User: The target is an HTH merR-type domain-containing protein from bacteria.

Target sequence: MSQEILYTVPQLSKELAITERTIRFYESKNLIKPKRVGSTRIFNYKDRARLLIILRAKKLGFSLKEIKTYLDLYEVEPSQKIQSKNALKAISHRLFQLEDQKKEINIIIKELKSLKKDIVKTLEHS

Starting minibinder: PEDLDPDEREQLLAEQTAEFFADLFESIYELFLAFAGNPTIQRKVKRLFEAVLRYAAVVFKDNFEPEHQEPYEPLERLANGYLEAMDAQ

The two are predicted to dock like this:
Amino acid sequence: MSQEILYTVPQLSKELAITERTIRFYESKNLIKPKRVGSTRIFNYKDRARLLIILRAKKLGFSLKEIKTYLDLYEVEPSQKIQSKNALKAISHRLFQLEDQKKEINIIIKELKSLKKDIVKTLEHS
Amino acid sequence: PEDLDPDEREQLLAEQTAEFFADLFESIYELFLAFAGNPTIQRKVKRLFEAVLRYAAVVFKDNFEPEHQEPYEPLERLANGYLEAMDAQ
């Protein structure tokens, strides 16, 4: 039988370049559920993969609620089609948010360019 | 310098973001005052201020969990105070 690779909190902290406090925070939010052997938390490859998903999704700005919904659905829903639809919904929502922010930045840039033009004209006529 | 969990880190970032926008609003208001007597430029500076306020609202709504969005309320009140002052000019 193949042997399962197991990780401790310090090992994951070092490998993923995150603090042990960060790992414990995600456990406290029920985003990961490692086994306990005595007082020691033991993570398997599945727990490591979930943690990687959390870290990548947070970098893109997904909410903890969205991440939990995805991870919980992945656990109980074997269909890749339904999992892909859930991921597509989350990605589409984040794209909409980012396009909205980009729209507001572009408005600011337009106003600054217009203001710059008028100030230059003021300096030319003084 | 203490190690912060992700929740504490997000709260600190939200507070720092609000401070950044508050300083920016003050700077834009100072620019508005610097162009007293030039209503064309003052109107454009006010439009710039309003665009920045809309951006701040979107930043807080879309980039912070709801429990970390509370610094936006006093920031919005501050910004509205500046807008009222500009309208009184």

Model: All structures and mutation effects here are inferred from computed predictions, not measured.

User: In the binder's first helix, Leu31 only grazes the target's Leu115. Briefly: leucine 31 to tyrosine, and binding?

Model: Predicted binding improves, so this mutant becomes the reference. Tyr31 rests against the target's Ile119, probably because the longer ring reaches a hydrophobic surface that leucine could not.

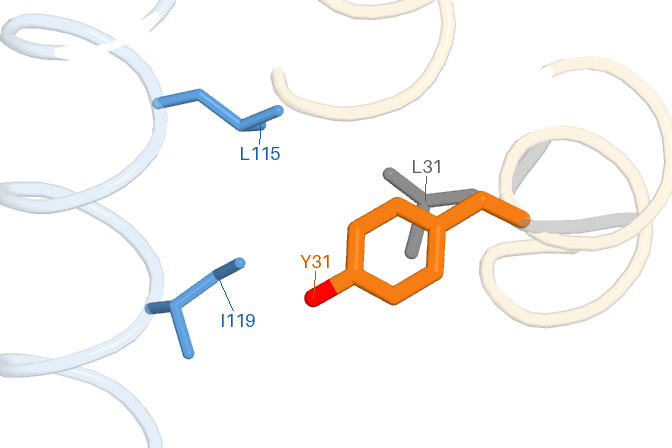
Leucine 31 to tyrosine near the target's Leu115 and Ile119, with the old side chain gray, the new one orange and target residues blue. In every panel, a dashed line is a polar contact in that particular model; the text follows the consensus of the predictions, so the two can differ.

User: Val58, in the second helix, lies against the target's Asp100 and Gln101. Does valine 58 to lysine make a better or worse binder?

Model: A better one in the predictions, and the reference now carries both mutations. Lysine lies along the target's Asp100 and Glu104, forming a salt bridge with Asp100. A positive charge likely suits this acidic patch better than valine does.

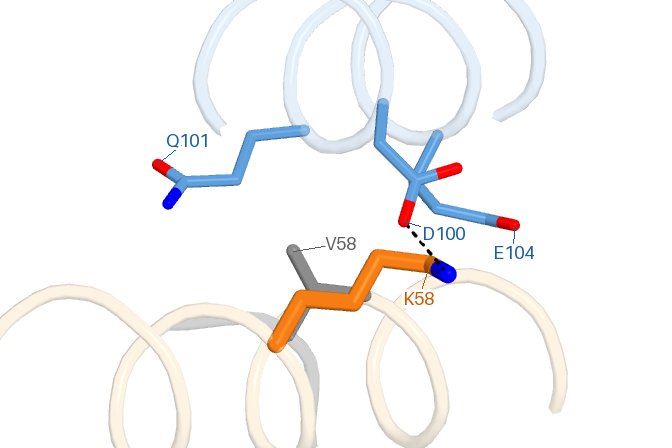
Valine 58 to lysine, with the target's Asp100, Gln101 and Glu104.

User: On that helix, Lys44 hydrogen-bonds to the target's Ser114, touches Leu115 and forms a salt bridge with Asp118. Would lysine 44 to leucine hurt?

Model: Yes, it's predicted to hurt badly, so Lys44 stays. The mutant has no reliably modelled position on the target. Leucine can form neither polar interaction, which may explain the loss.

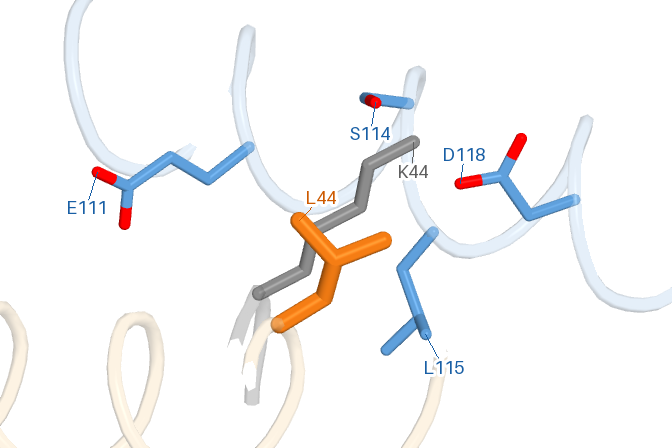
Lysine 44 to leucine, with the target's Glu111, Ser114, Leu115 and Asp118.

User: Glu65, in a loop, forms a salt bridge with the target's Lys58, touches its Leu64 and hydrogen-bonds to that leucine's backbone. Is glutamate 65 to asparagine worth pursuing?

Model: No, it's expected to bind far worse. Asparagine merely brushes the target's Ser63 and Leu64. Shorter and neutral, it seems to lack the reach and charge those bonds need.

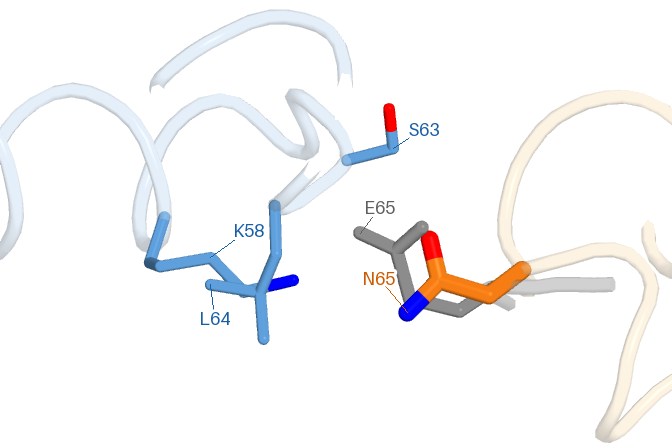
Glutamate 65 to asparagine, with the target's Lys58, Ser63 and Leu64.

User: Leu48, in the second helix, nestles against the target's Ile108, Glu111 and Leu112. Give me a call on leucine 48 to phenylalanine: keep, cut or indifferent?

Model: Cut; predicted binding worsens. Phenylalanine touches the same residues, and the binder's Ala51 gains contact with Ile108. The contacts don't explain the drop, though the rigid ring may fit less comfortably.

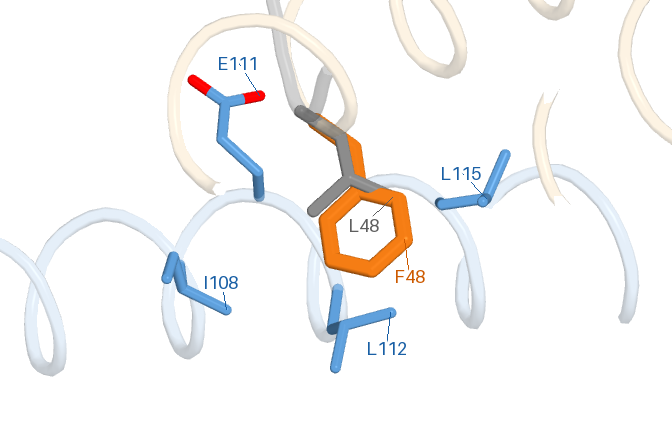
Leucine 48 to phenylalanine, with the target's Ile108, Glu111, Leu112 and Leu115.

User: I'm planning leucine 48 to glutamine, against that same patch. What happens to binding?

Model: Predicted binding falls sharply, and no convincing bound arrangement emerges. Burying a polar amide among hydrophobic side chains is probably costly. Leu48 stays, apparently favored for both its shape and its nonpolar character.

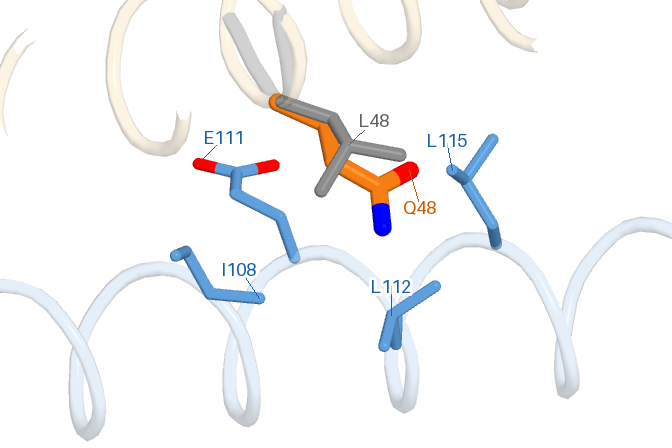
Leucine 48 to glutamine, overlaid on the reference's pose, with the target's Ile108, Glu111, Leu112 and Leu115.

User: Asp5, in the binder's opening loop, touches the target's Arg21 and Phe25 and forms a salt bridge with the arginine. Briefly: aspartate 5 to leucine?

Model: It impairs predicted binding, so Asp5 stays. Leucine still touches Arg21 but loses the salt bridge and the Phe25 contact, either of which could matter.

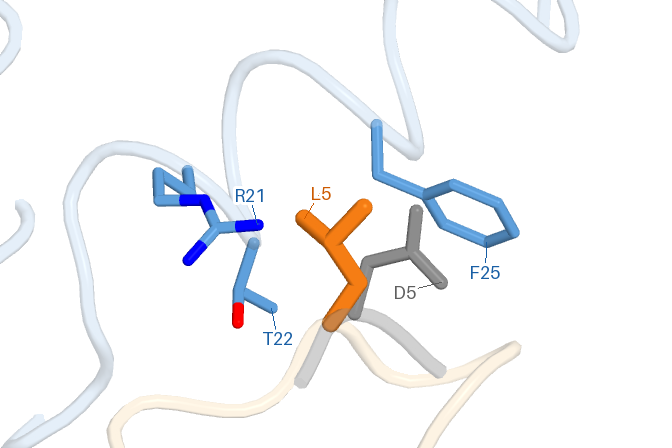
Aspartate 5 to leucine, with the target's Arg21, Thr22 and Phe25.

User: Glu8, in the first helix, also pairs with the target's Arg21. Is the binder better or worse with glutamate 8 to glutamine?

Model: Neither; predicted binding stays comparable, and the reference stands. Glutamine only skims Arg21. This salt bridge appears dispensable, perhaps because the binder's Asp5 already supplies a negative partner.

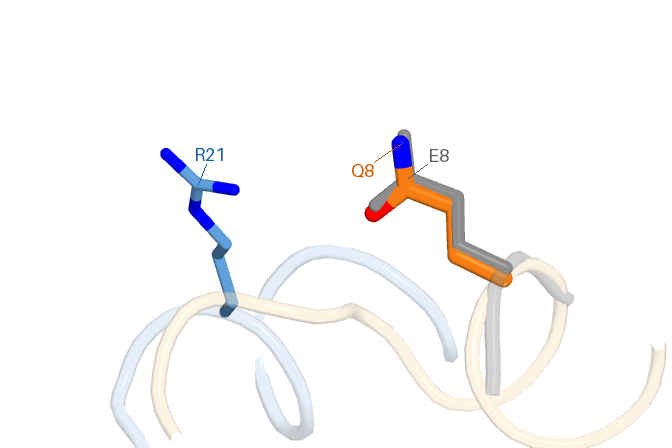
Glutamate 8 to glutamine, with the target's Arg21.

User: Ala51, in the second helix, now sits against the target's Ile107. Would alanine 51 to serine hurt?

Model: No, the predictions show no real effect, and alanine stays. Serine hydrogen-bonds to the target's Glu111, but the binder's Arg47 loses its salt bridge there, and Leu48 loses contact with Ile108 and Glu111. The gain and losses may cancel.

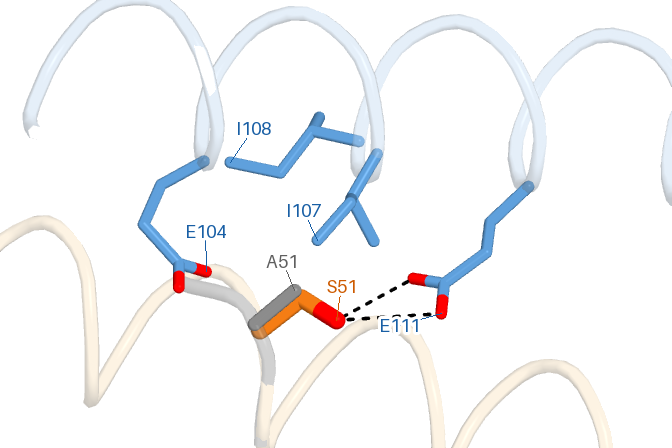
Alanine 51 to serine, with the target's Glu104, Ile107, Ile108 and Glu111.

User: Arg9, in the first helix, has only glancing contact with the target's Thr19 and Thr22. Is arginine 9 to proline worth pursuing?

Model: No, it's predicted to bind worse. Proline's own contacts are equally faint, but other binder residues shift: Asp5 loses the target's Phe25, and Pro6 loses Thr22 and Phe25. Meanwhile, the binder's Glu67 pairs with the target's Lys29, and His68 meets Phe25. Proline lacks a backbone amide hydrogen and may distort the helix, displacing the residues just before it.

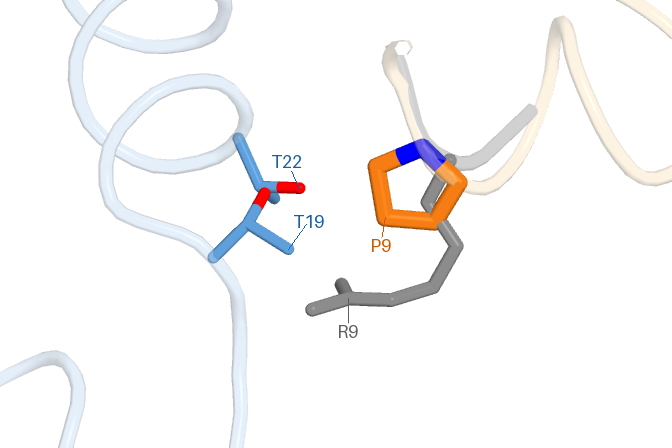
Arginine 9 to proline, with the old binder overlaid on the new pose, beside the target's Thr19 and Thr22.

User: Tyr55, in the second helix, covers the target's Gln101, Glu104, Ile105 and Ile108. Tyrosine 55 to methionine: keep, cut or indifferent?

Model: Cut; modelled binding worsens. Methionine keeps those neighbors, while a hydrogen bond to the target's Gln101 passes from the binder's Asn63 to its Asp62. That offers no clear explanation, though a broad ring may cover this surface better than a flexible chain.

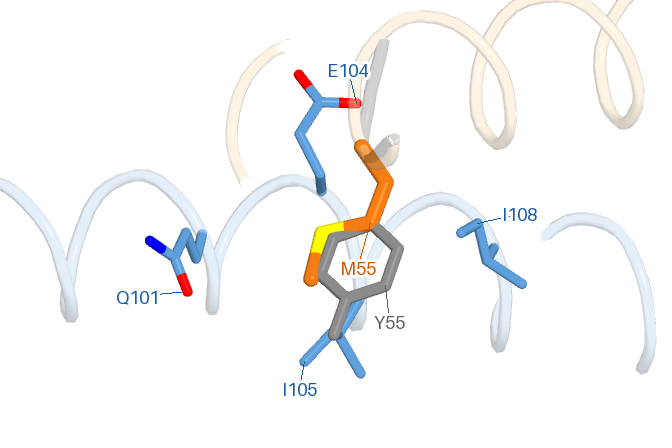
Tyrosine 55 to methionine, with the target's Gln101, Glu104, Ile105 and Ile108.

User: Further along that helix, Asp62 touches the target's Gln97, makes a backbone hydrogen bond with Arg94 and sits near Asp100. What happens if I introduce aspartate 62 to tyrosine?

Model: Predicted binding increases, and Tyr62 joins Tyr31 and Lys58 in the reference. Although the Arg94 bond is gone, the ring lies across the target's Gln97, Asp100 and Gln101 and hydrogen-bonds to Asp100. Both the added contact and the removal of repulsion between the aspartates plausibly help.

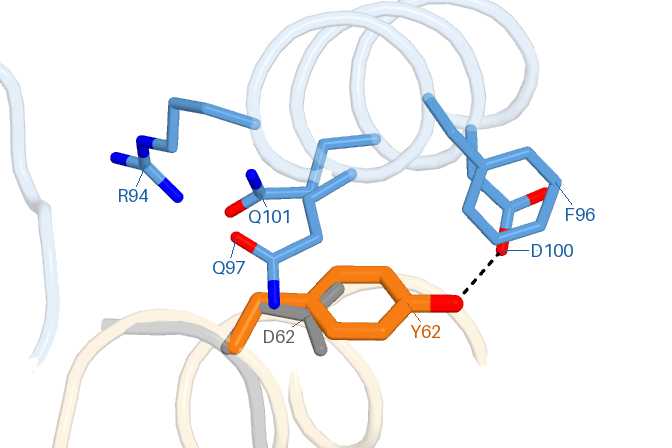
Aspartate 62 to tyrosine, with the target's Arg94, Phe96, Gln97, Asp100 and Gln101.

User: Pro6, at the start of the first helix, tucks against the target's Thr22, Phe25 and Tyr26. Briefly: proline 6 to glutamate?

Model: It impairs computed binding, so proline stays. Glutamate keeps the target's Phe25 and Tyr26 but loses Thr22. A flexible, charged side chain probably suits this aromatic patch less well.

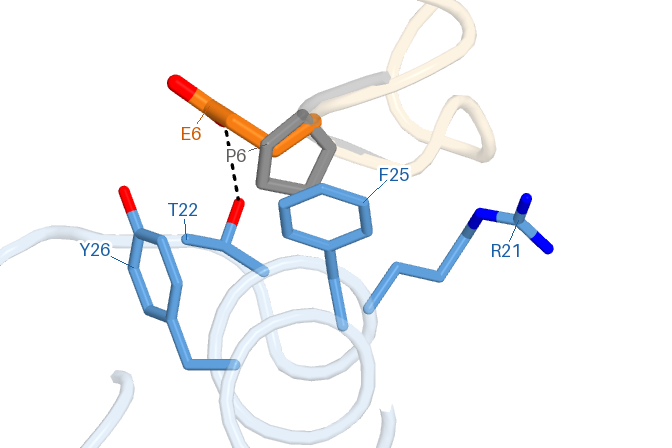
Proline 6 to glutamate, with the target's Arg21, Thr22, Phe25 and Tyr26.

User: At the same patch, does proline 6 to tryptophan give a better or worse binder?

Model: A worse one by prediction, so it is dropped. Tryptophan touches the target's Phe25 and Tyr26 and reaches its Lys58 and Leu64, while the binder's Leu4 gains a backbone hydrogen bond with Thr19. Yet both replacements lose Thr22, suggesting that proline's compact, rigid fit matters more than extra reach.

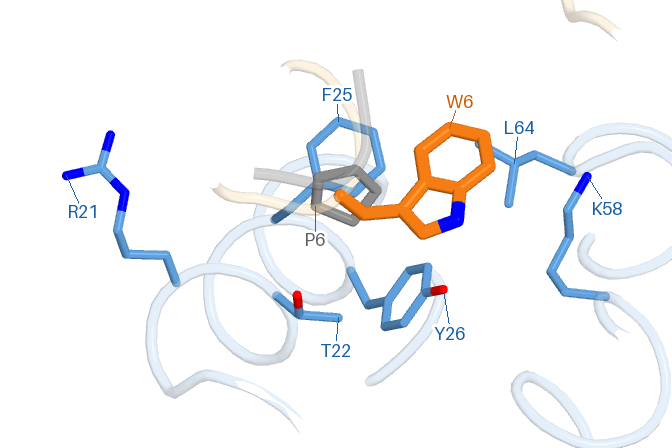
Proline 6 to tryptophan, with the target's Arg21, Thr22, Phe25, Tyr26, Lys58 and Leu64.

User: Glu26, in the first helix, has no lasting contact with the target. Would glutamate 26 to lysine hurt?

Model: No real effect is predicted, and the reference stands. Lysine finds no steady partner either, so the reversed charge is probably too remote to matter.

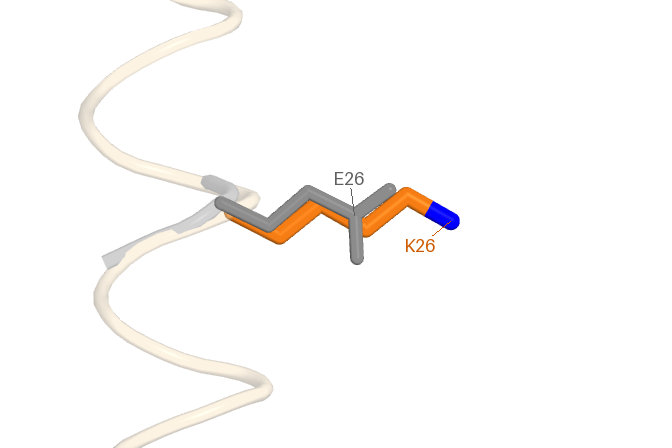
Glutamate 26 to lysine, with no target residue close enough to draw.

User: Glu10, also in that helix, just brushes the target's Lys58. Is glutamate 10 to glutamine worth pursuing?

Model: Not for binding, which is predicted to stay about the same. Glutamine makes no persistent contact, suggesting the original touch contributes little.

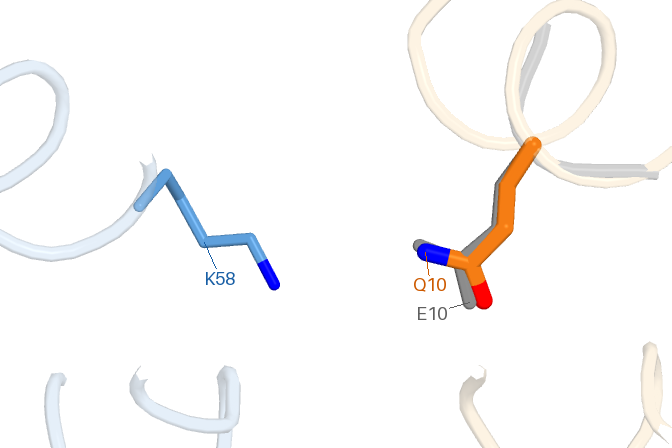
Glutamate 10 to glutamine, with the target's Lys58.

User: Which design comes out best, and what does this target want?

Model: The best combines leucine 31 to tyrosine, valine 58 to lysine and aspartate 62 to tyrosine. It is predicted to bind far better than the start, with a confidently modelled interface.

Final sequence: PEDLDPDEREQLLAEQTAEFFADLFESIYEYFLAFAGNPTIQRKVKRLFEAVLRYAAKVFKYNFEPEHQEPYEPLERLANGYLEAMDAQ

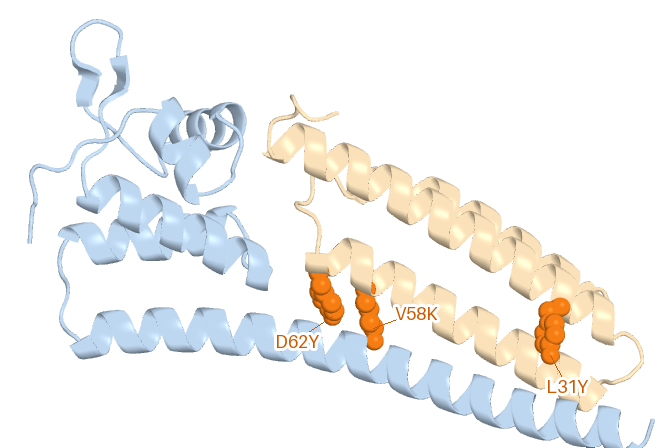
The final complex, with the target pale blue, the binder pale orange and the side chains that differ from the start as orange spheres.

The predictions favor hydrophobic packing along the target's helix from Ile105 to Ile119, with leucine at binder position 48 and tyrosines at 31 and 55. Around that packing, they favor complementary polar groups: the binder's Lys44 facing Ser114 and Asp118, its Lys58 facing Asp100 and Glu104, and its Tyr62 hydrogen-bonding to Asp100.

Elsewhere, they favor a long acidic side chain at binder position 65 for the target's Lys58 and the backbone of Leu64, aspartate at 5 for Arg21, and compact proline at 6 against Thr22, Phe25 and Tyr26. Binder positions 8, 10, 26 and 51 tolerate the substitutions tried.

The predictions argue against an acid beside the target's Asp100, a polar or bulky aromatic residue at binder position 48, proline at 9, and above all giving up Leu48's nonpolar packing or the charged contacts of Lys44 and Glu65.